Side-chain recognition between a minibinder and an RrF2 family regulator

Target, an RrF2 family transcriptional regulator from Raoultibacter: MRIKATIDYAIRAVLYLAVKGEQCSSREISEAMHIPRDLLVQIAIRLRQASILAAQSGKYGGYSLMKKPADITLYDVVSAMEDEPALPGQDSFCEVTDKGAAELVVGTYQMLQTGLEKSLASTTIEQIAEKKAIPQPEFATA

Starting binder, 82 residues: GDFFSSLSNYLKFLQFFFAVSENLLSFAYAVAKGNEEAGKKALKSLQKMKDEQKDPQAKKFVKKFIKMAKKLAKLMKKKKKH

The two are predicted to dock like this:
């Protein structure tokens, strides 16, 4: 599994706006963060729908954050780009016929998924912008 | 500051986490289906990822996943007796 390019670009766009602290044009964001312009427009639609950024139309328009960087988690950004971050392999579990074995596989998946979600939810745009230590995914062992 | 470096390091770690997690899940699935060869392959991949790490913390992280794989194999072997 790899991180989708649109997630990477979405985080870059939000991070740039957080560092600038002001409204920025789509051109400025695209050039500074190396985001293809057509993708940035699509990403901004989703980020607007999630209330992470606001858009001003017109030739002097652009994007600005709707929330403080400290109040924007990586989970918020990733969830705006897809319904929920998910580890691969969920569909394969239905092929395990032994109920006890299936429970162990599902339990392992859920533990890893929880660790991912906790790391994303505890990591803010402010932390990344300030180069603070970023919580790594952890998982609880049974 | 270079926040590009900070973001890049975090995304690299997430990609690393996904790769290690995928191997652990492949192992768990292989053991659950009784596919010993696929299980050995997945465990070998985890060991290779561990040996490729120059960062001691990354190496330690993969070691935790290898330990979990071995624990899963024990638990599934125990459950097979029932």
């Amino acid at each position: 599994m790899r991180i989708k390019a649109t997630i990477d670009y979405a985080i870059r766009a939000v991070l740039y706006l957080a560092v600038k602290g002001e409204q920025c044009s789509s051109r400025e964001i695209s050039e500074a963060m190396h985001i293809p312009r057509d993708l940035l427009v699509q990403i901004a639609i989703r980020l607007r729908q999630a209330s992470i950024l606001a858009a001003q139309s017109g030739k002097y328009g652009g994007y600005s954050l709707m929330k403080k960087p400290a109040d924007i988690t990586l989970y918020d950004v990733v969830s705006a780009m897809e319904d929920e971050p998910a580890l691969p392999g969920q569909d394969s579990f239905c092929e395990v016929t032994d109920k006890g074995a299936a429970e162990l596989v599902v339990g392992t998946y859920q533990m890893l998924q929880t660790g991912l979600e906790k790391s994303l939810a505890s990591t803010t745009i402010e932390q990344i912008a300030e180069k603070k230590a970023i919580p790594q995914p952890e998982f609880a062992t049974a | 500051g270079d926040f590009f470096s900070s973001l890049s390091n975090y995304l690299k770690f997430l990609q690393f986490f996904f790769a290690v997690s995928e191997n652990l899940l492949s192992f768990a699935y292989a053991v659950a289906k009784g596919n010993e060869e696929a299980g050995k392959k997945a465990l070998k991949s985890l060991q290779k990822m561990k040996d490729e790490q120059k960062d001691p913390q990354a190496k330690k992280f993969v070691k935790k996943f290898i330990k979990m794989a071995k624990k899963l194999a024990k638990l599934m072997k125990k459950k097979k007796k029932h």

The site is largely nonpolar. Binder helix 1 runs from target Leu15 and Ile128, past the N-terminal Met1–Ile3 segment, to Leu112 and Val96. Helix 3 lies against target Leu104, Met111 and Phe139. The structures and binding effects described here, however plausible, are computed predictions and not measurements.

Every substitution is in the binder, and each candidate is compared with the parent, the best design so far.

1. Following Phe17→Ile, the complex shows impaired binding in the prediction. The helix 1 phenylalanine packs against target Leu112, Leu116 and Pro137, whereas isoleucine meets only Phe139. The shorter, branched side chain apparently cannot span this nonpolar patch. Phe17 stays.

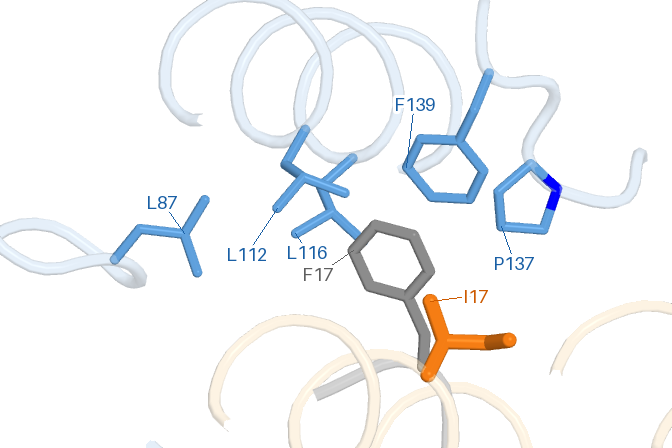
Phe17→Ile near target Leu112, Leu116, Pro137 and Phe139, with the old side chain gray, the new one orange and target residues blue. Dashes in these pictures mark polar contacts in a single prediction; the text goes by what most predictions agree on, which may be fewer bonds.

2. The Gln15→Asn variant's engagement with the target is predicted to intensify. Glutamine rests against target Arg2, while asparagine, a methylene shorter, hydrogen-bonds to the backbone of target Ile3. The shorter amide seems to fit the N-terminal segment better, though the hydrogen bond need not be the whole reason. This candidate becomes the parent.

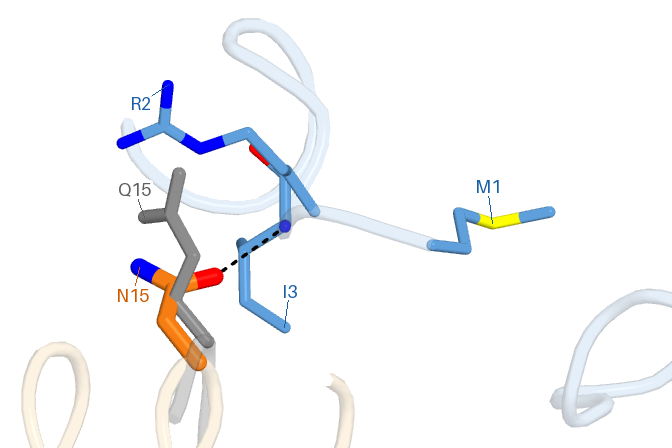
Gln15→Asn beside target Met1, Arg2 and Ile3.

3. For Ser6→Pro/Leu7→Ser/Phe18→Leu, the computed change in binding is negligible. Serine gives up the packing of Leu7 on target Ile11, Leu15 and Ile128, and Leu18 no longer reaches target Leu87 or Leu116. Meanwhile Pro6 meets target Arg12, and binder Tyr10 gains a hydrogen bond to target Asp8. These gains may offset the losses. The parent is kept.

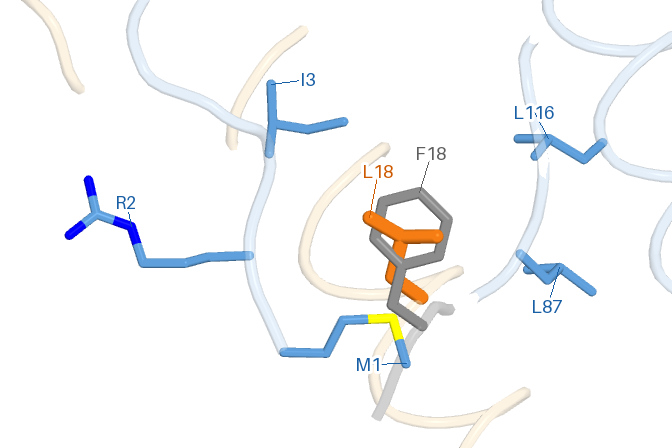
Phe18→Leu among target Met1, Ile3, Leu87 and Leu116.

4. Versus the parent, Asp2→Glu/Leu7→Val is predicted to bind worse. Either acid at loop position 2 only grazes target Lys131. Valine keeps target Ile11 but falls short of Leu15 and Ile128. Lost packing is a tempting explanation, yet serine lost more in candidate 3 without a net penalty, so the cause is unsettled. Neither substitution is retained.

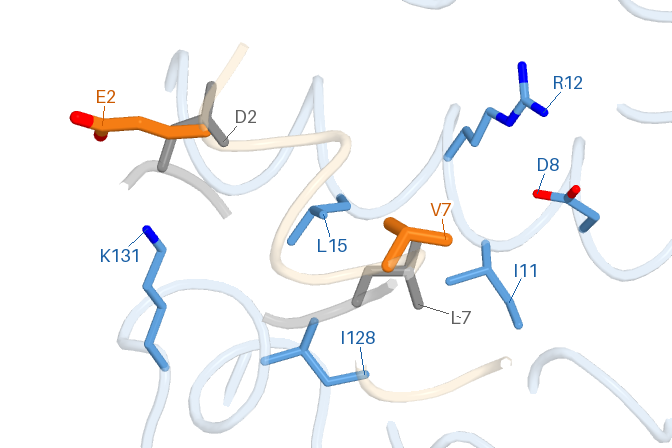
Leu7→Val and Asp2→Glu with target Ile11, Leu15, Ile128 and Lys131.

5. Following Glu22→Trp/Leu25→Tyr, modelled binding is severely impaired. Tryptophan merely keeps the glutamate's contact with target Pro88. Leu25 lies on target Thr108, Tyr109 and Leu112; tyrosine keeps Tyr109 but turns toward Phe93 and Gly89, hydrogen-bonding to the latter's backbone. The ring may be too large for the leucine's place, although the tryptophan could also contribute. The parent stands.

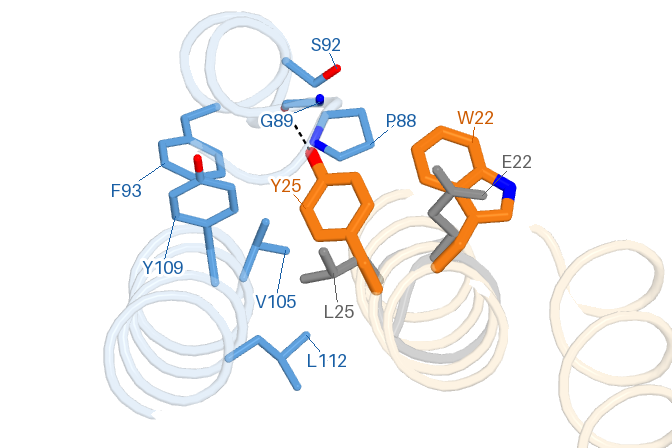
Leu25→Tyr and Glu22→Trp near target Pro88, Gly89, Phe93, Tyr109 and Leu112.

6. With Phe13→Tyr/Phe18→Tyr/Tyr29→Ile, engagement with the target is expected to fade. Tyr13 keeps target Gln136 and Pro137, and Tyr18 keeps Ile3, Leu87 and Leu116 while exchanging Met1 for Arg2. Ile29 gives up a hydrogen bond to target Glu95 and packing on Val96, moving to Ser92 and Phe93. No one substitution can be blamed, and the set is dropped.

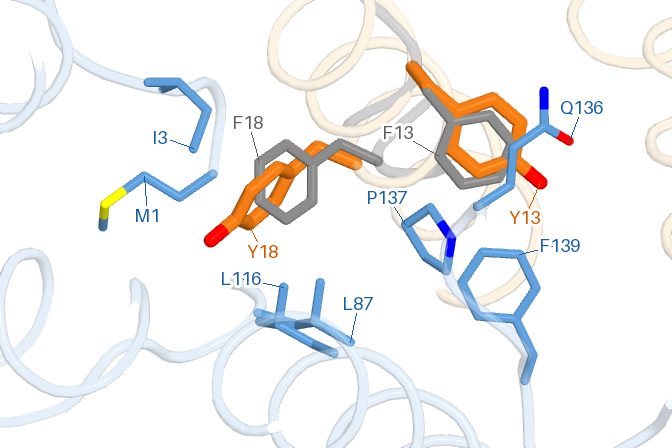
Phe18→Tyr and Phe13→Tyr with target Ile3, Leu87, Leu116, Gln136 and Pro137.

7. For Ser6→Tyr/Tyr10→Met/Met76→Gln, the prediction is a decrease in binding. Tyr6 spreads over target Ile128, Lys131, Lys132 and Ile134 and hydrogen-bonds to the Lys132 backbone. Methionine, however, cannot make the hydrogen bond from Tyr10 to target Ser119, and polar Gln76 in helix 3 largely releases target Leu104. These losses plausibly outweigh the gain. The parent is unchanged.

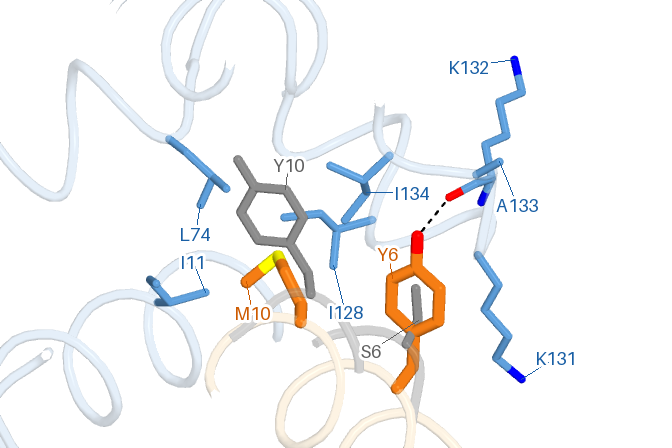
Tyr10→Met and Ser6→Tyr near target Leu74, Ile128, Lys131, Lys132 and Ile134.

8. Versus the parent, Phe3→Pro/Phe18→Tyr/Tyr29→Leu is predicted to bind better. Proline, well suited to the start of a helix, leaves target Val19 and Met33 for Ile128 and Lys131, keeping Leu15 and Ala129. Binder Phe4 gains target Leu15 and Tyr16. Tyr18 holds target Ile3, Leu87 and Leu116, and Leu29 trades Glu95 and Val96 for Ser92 and Phe93. Candidate 6 had similar contacts at 18 and 29, which hints at a role for proline without isolating it. All three are carried forward.

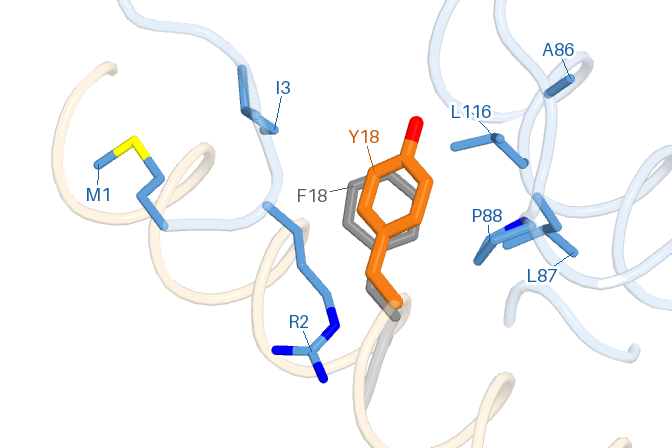
Phe18→Tyr among target Met1, Ile3, Leu87 and Leu116.

9. Following Pro3→Gln/Glu22→Leu, the model shows impaired binding. Glutamine loses proline's contacts with target Leu15, Ile128, Ala129 and Lys131 and touches only Val19. Leu22 keeps target Pro88 and adds Met1. A long polar side chain probably suits the mostly nonpolar patch at position 3 poorly, though the two effects are not separated. The parent is retained.

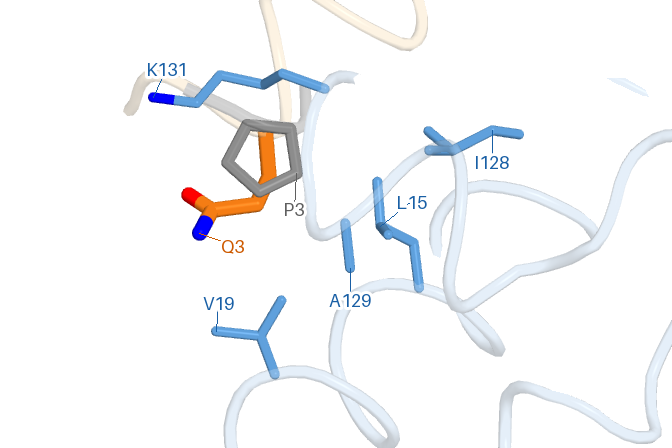
Pro3→Gln with target Leu15, Val19, Ile128, Ala129 and Lys131.

10. The Asn15→Glu variant's predicted engagement remains about steady. Glutamate still packs on target Ile3 but lacks the hydrogen bond to its backbone. That bond is thus apparently dispensable here, and the contacts do not explain why glutamate matches asparagine when the similarly sized glutamine did not. Asn15 stays.

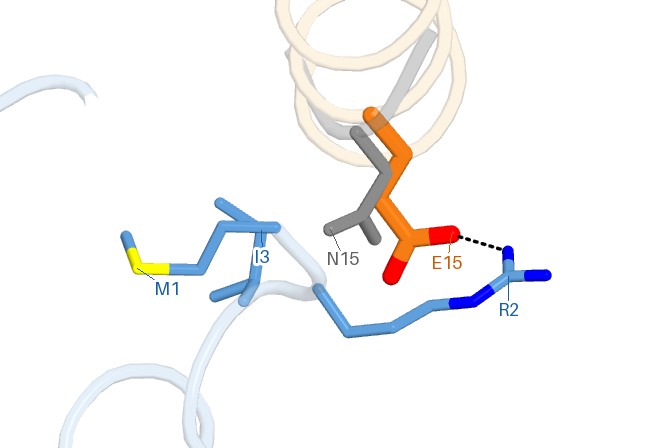
Asn15→Glu beside target Met1, Arg2 and Ile3.

11. For Asn15→Thr/Ala32→Val, computed binding decreases sharply. Threonine loses target Ile3 altogether and rests on Arg2. Val32 meets target Val96 as alanine did, but binder Leu25 comes away from target Thr108 and Leu112. The extra bulk at 32 may displace this end of helix 1, and both new residues are β-branched, which helices tend to disfavor. Neither is adopted.

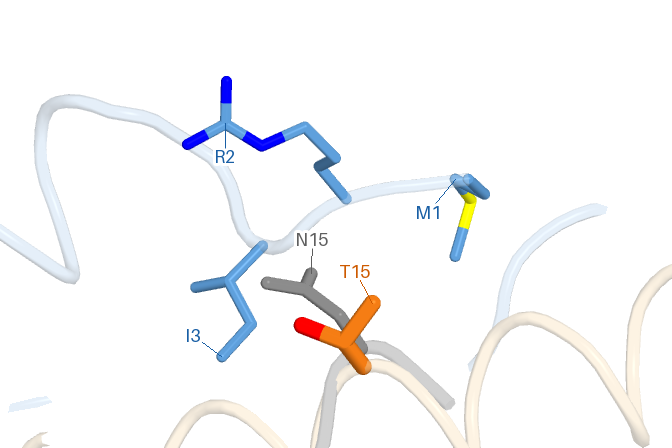
Asn15→Thr beside target Met1, Arg2 and Ile3.

12. Versus the parent, Pro3→Ala/Leu25→Phe/Leu72→Gln is predicted to bind far worse. Ala3 keeps only target Leu15. Phe25, like the earlier tyrosine, abandons target Thr108 and Leu112 and turns toward Gly89 and Phe93. In helix 3, Gln72 loosens the contact with target Thr108, and binder Leu75 loses target Leu104. The recurring shift suggests that rings fit position 25 poorly, though neither was tried alone. The parent stands.

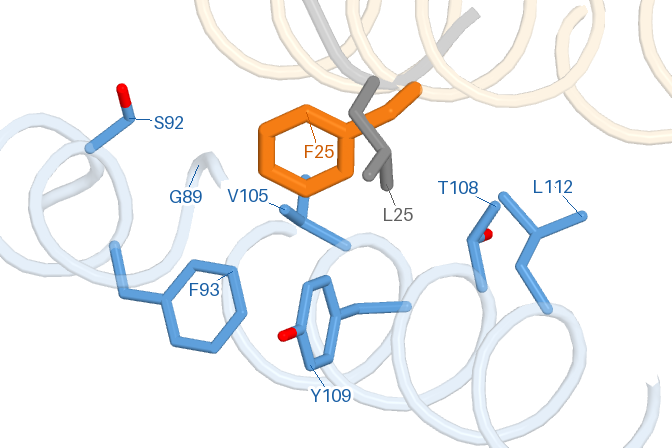
Leu25→Phe among target Gly89, Phe93, Val105, Thr108, Tyr109 and Leu112.

13. Following Pro3→Ala/Leu14→Ile, predicted binding is essentially unchanged. Alanine touches target Leu15 and Ala129 but not Ile128 or Lys131. Ile14 preserves the leucine's packing on target Ile3 and Leu116 and adds Pro137. A small nonpolar residue seems adequate at 3, so the fall in candidate 12 more likely arose at 25 or 72. The parent is kept.

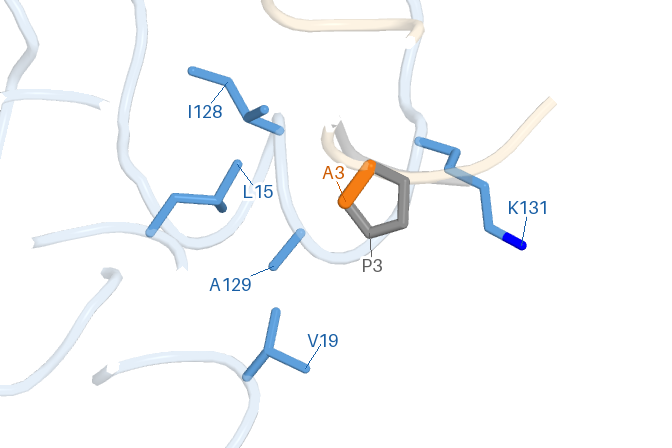
Pro3→Ala with target Leu15, Ile128, Ala129 and Lys131.

14. With Ser6→Ile/Lys79→Ile, modelled engagement intensifies. Serine only brushes target Ile134, whereas Ile6 packs on Ile128, Lys131 and Ile134. In helix 3, Ile79 covers target Gly100 and Leu104 as lysine did, without the charge. Either may help by burying nonpolar surface, although added contact at 6 did not suffice in candidate 7. Both enter the parent.

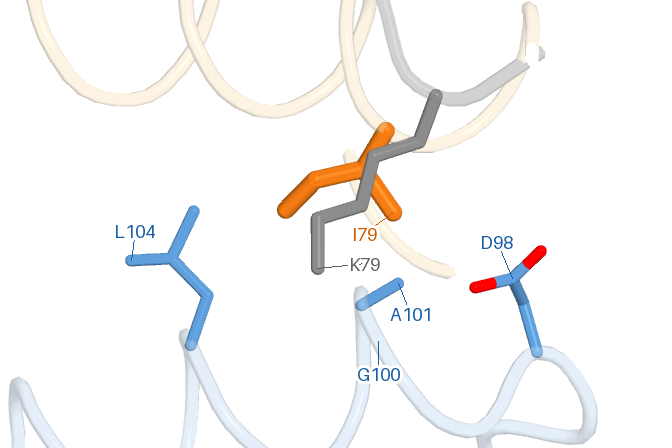
Lys79→Ile near target Gly100, Ala101 and Leu104.

15. For Leu11→Ile, the calculation gives no appreciable change in binding. The leucine packs on target Asp8, while its replacement only skims the target's own Ile11. Binder Leu14 also loses target Leu116. The leucine's contact with an acidic residue presumably contributes little. Leu11 stays.

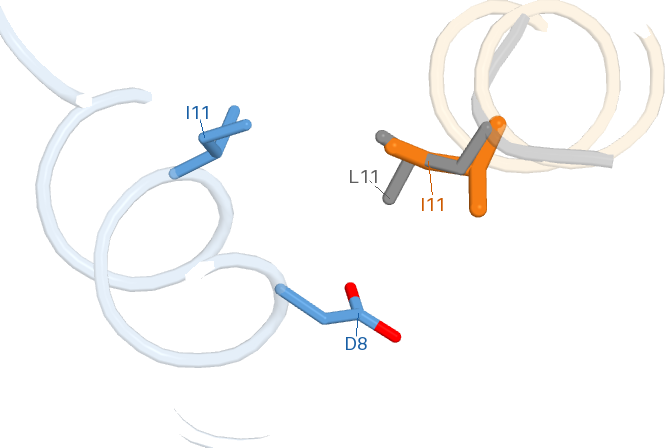
Binder Leu11→Ile beside target Asp8 and Ile11.

16. Versus the parent, Tyr18→Trp/Leu29→Ala/Leu72→Asn is expected to bind much worse. Tryptophan leaves target Ile3 and Leu116 for Arg2, Ala86 and Pro88, suggesting that it is too large for the tyrosine's place. Ala29 loses target Ser92. Asn72 hydrogen-bonds to target Thr108 but sets a polar group against Leu104, which binder Ile79 releases. Any of the three may contribute, and none is kept.

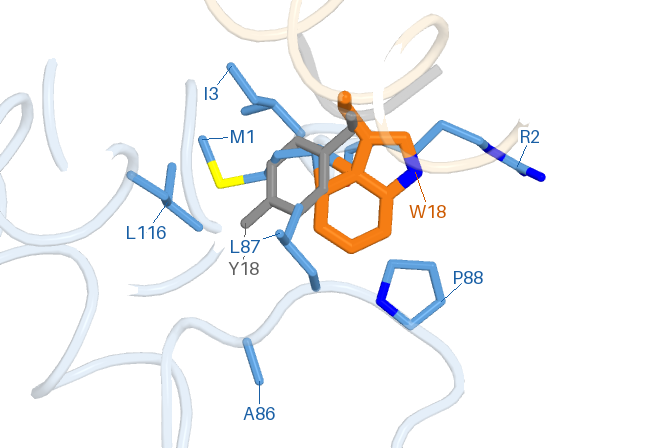
Tyr18→Trp among target Arg2, Ile3, Ala86, Leu87, Pro88 and Leu116.

The best design overall is candidate 14, which carries Phe3→Pro/Ser6→Ile/Gln15→Asn/Phe18→Tyr/Tyr29→Leu/Lys79→Ile. It is predicted to bind far better than the starting binder, with a confidently modelled interface.

Final binder: GDPFSILSNYLKFLNFFYAVSENLLSFALAVAKGNEEAGKKALKSLQKMKDEQKDPQAKKFVKKFIKMAKKLAKLMKKIKKH

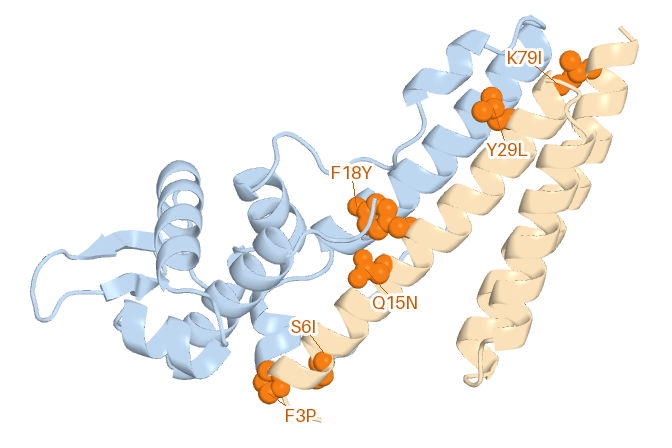
The final complex, with the target pale blue, the binder pale orange and side chains that differ from the start as orange spheres.

The predictions favor nonpolar side chains of matched size along helix 1. The clearest single-substitution evidence supports Phe17, over target Leu112, Leu116 and Pro137, and Asn15, against target Ile3, where glutamate does about as well. The other preferences are inferred from combined substitutions. They are proline or alanine at 3 and isoleucine at 6 for the patch around target Leu15 and Ile128, Tyr10 for its hydrogen bond to target Ser119, and tyrosine or phenylalanine at 18 between target Ile3, Leu87 and Leu116. Further along, the models favor Leu25 on target Thr108 and Leu112, followed by Leu29 and a small Ala32. Helix 3 fares best with nonpolar residues at 72, 76 and 79 around target Leu104. Positions 11 and 14 appear to accept leucine or isoleucine.

The predictions disfavor isoleucine at 17, along with combinations that place rings at 25, tryptophan at 18, threonine at 15 with valine at 32, or polar amides at 3, 72 or 76. In these models, a new hydrogen bond does not reliably repay the loss of nonpolar packing.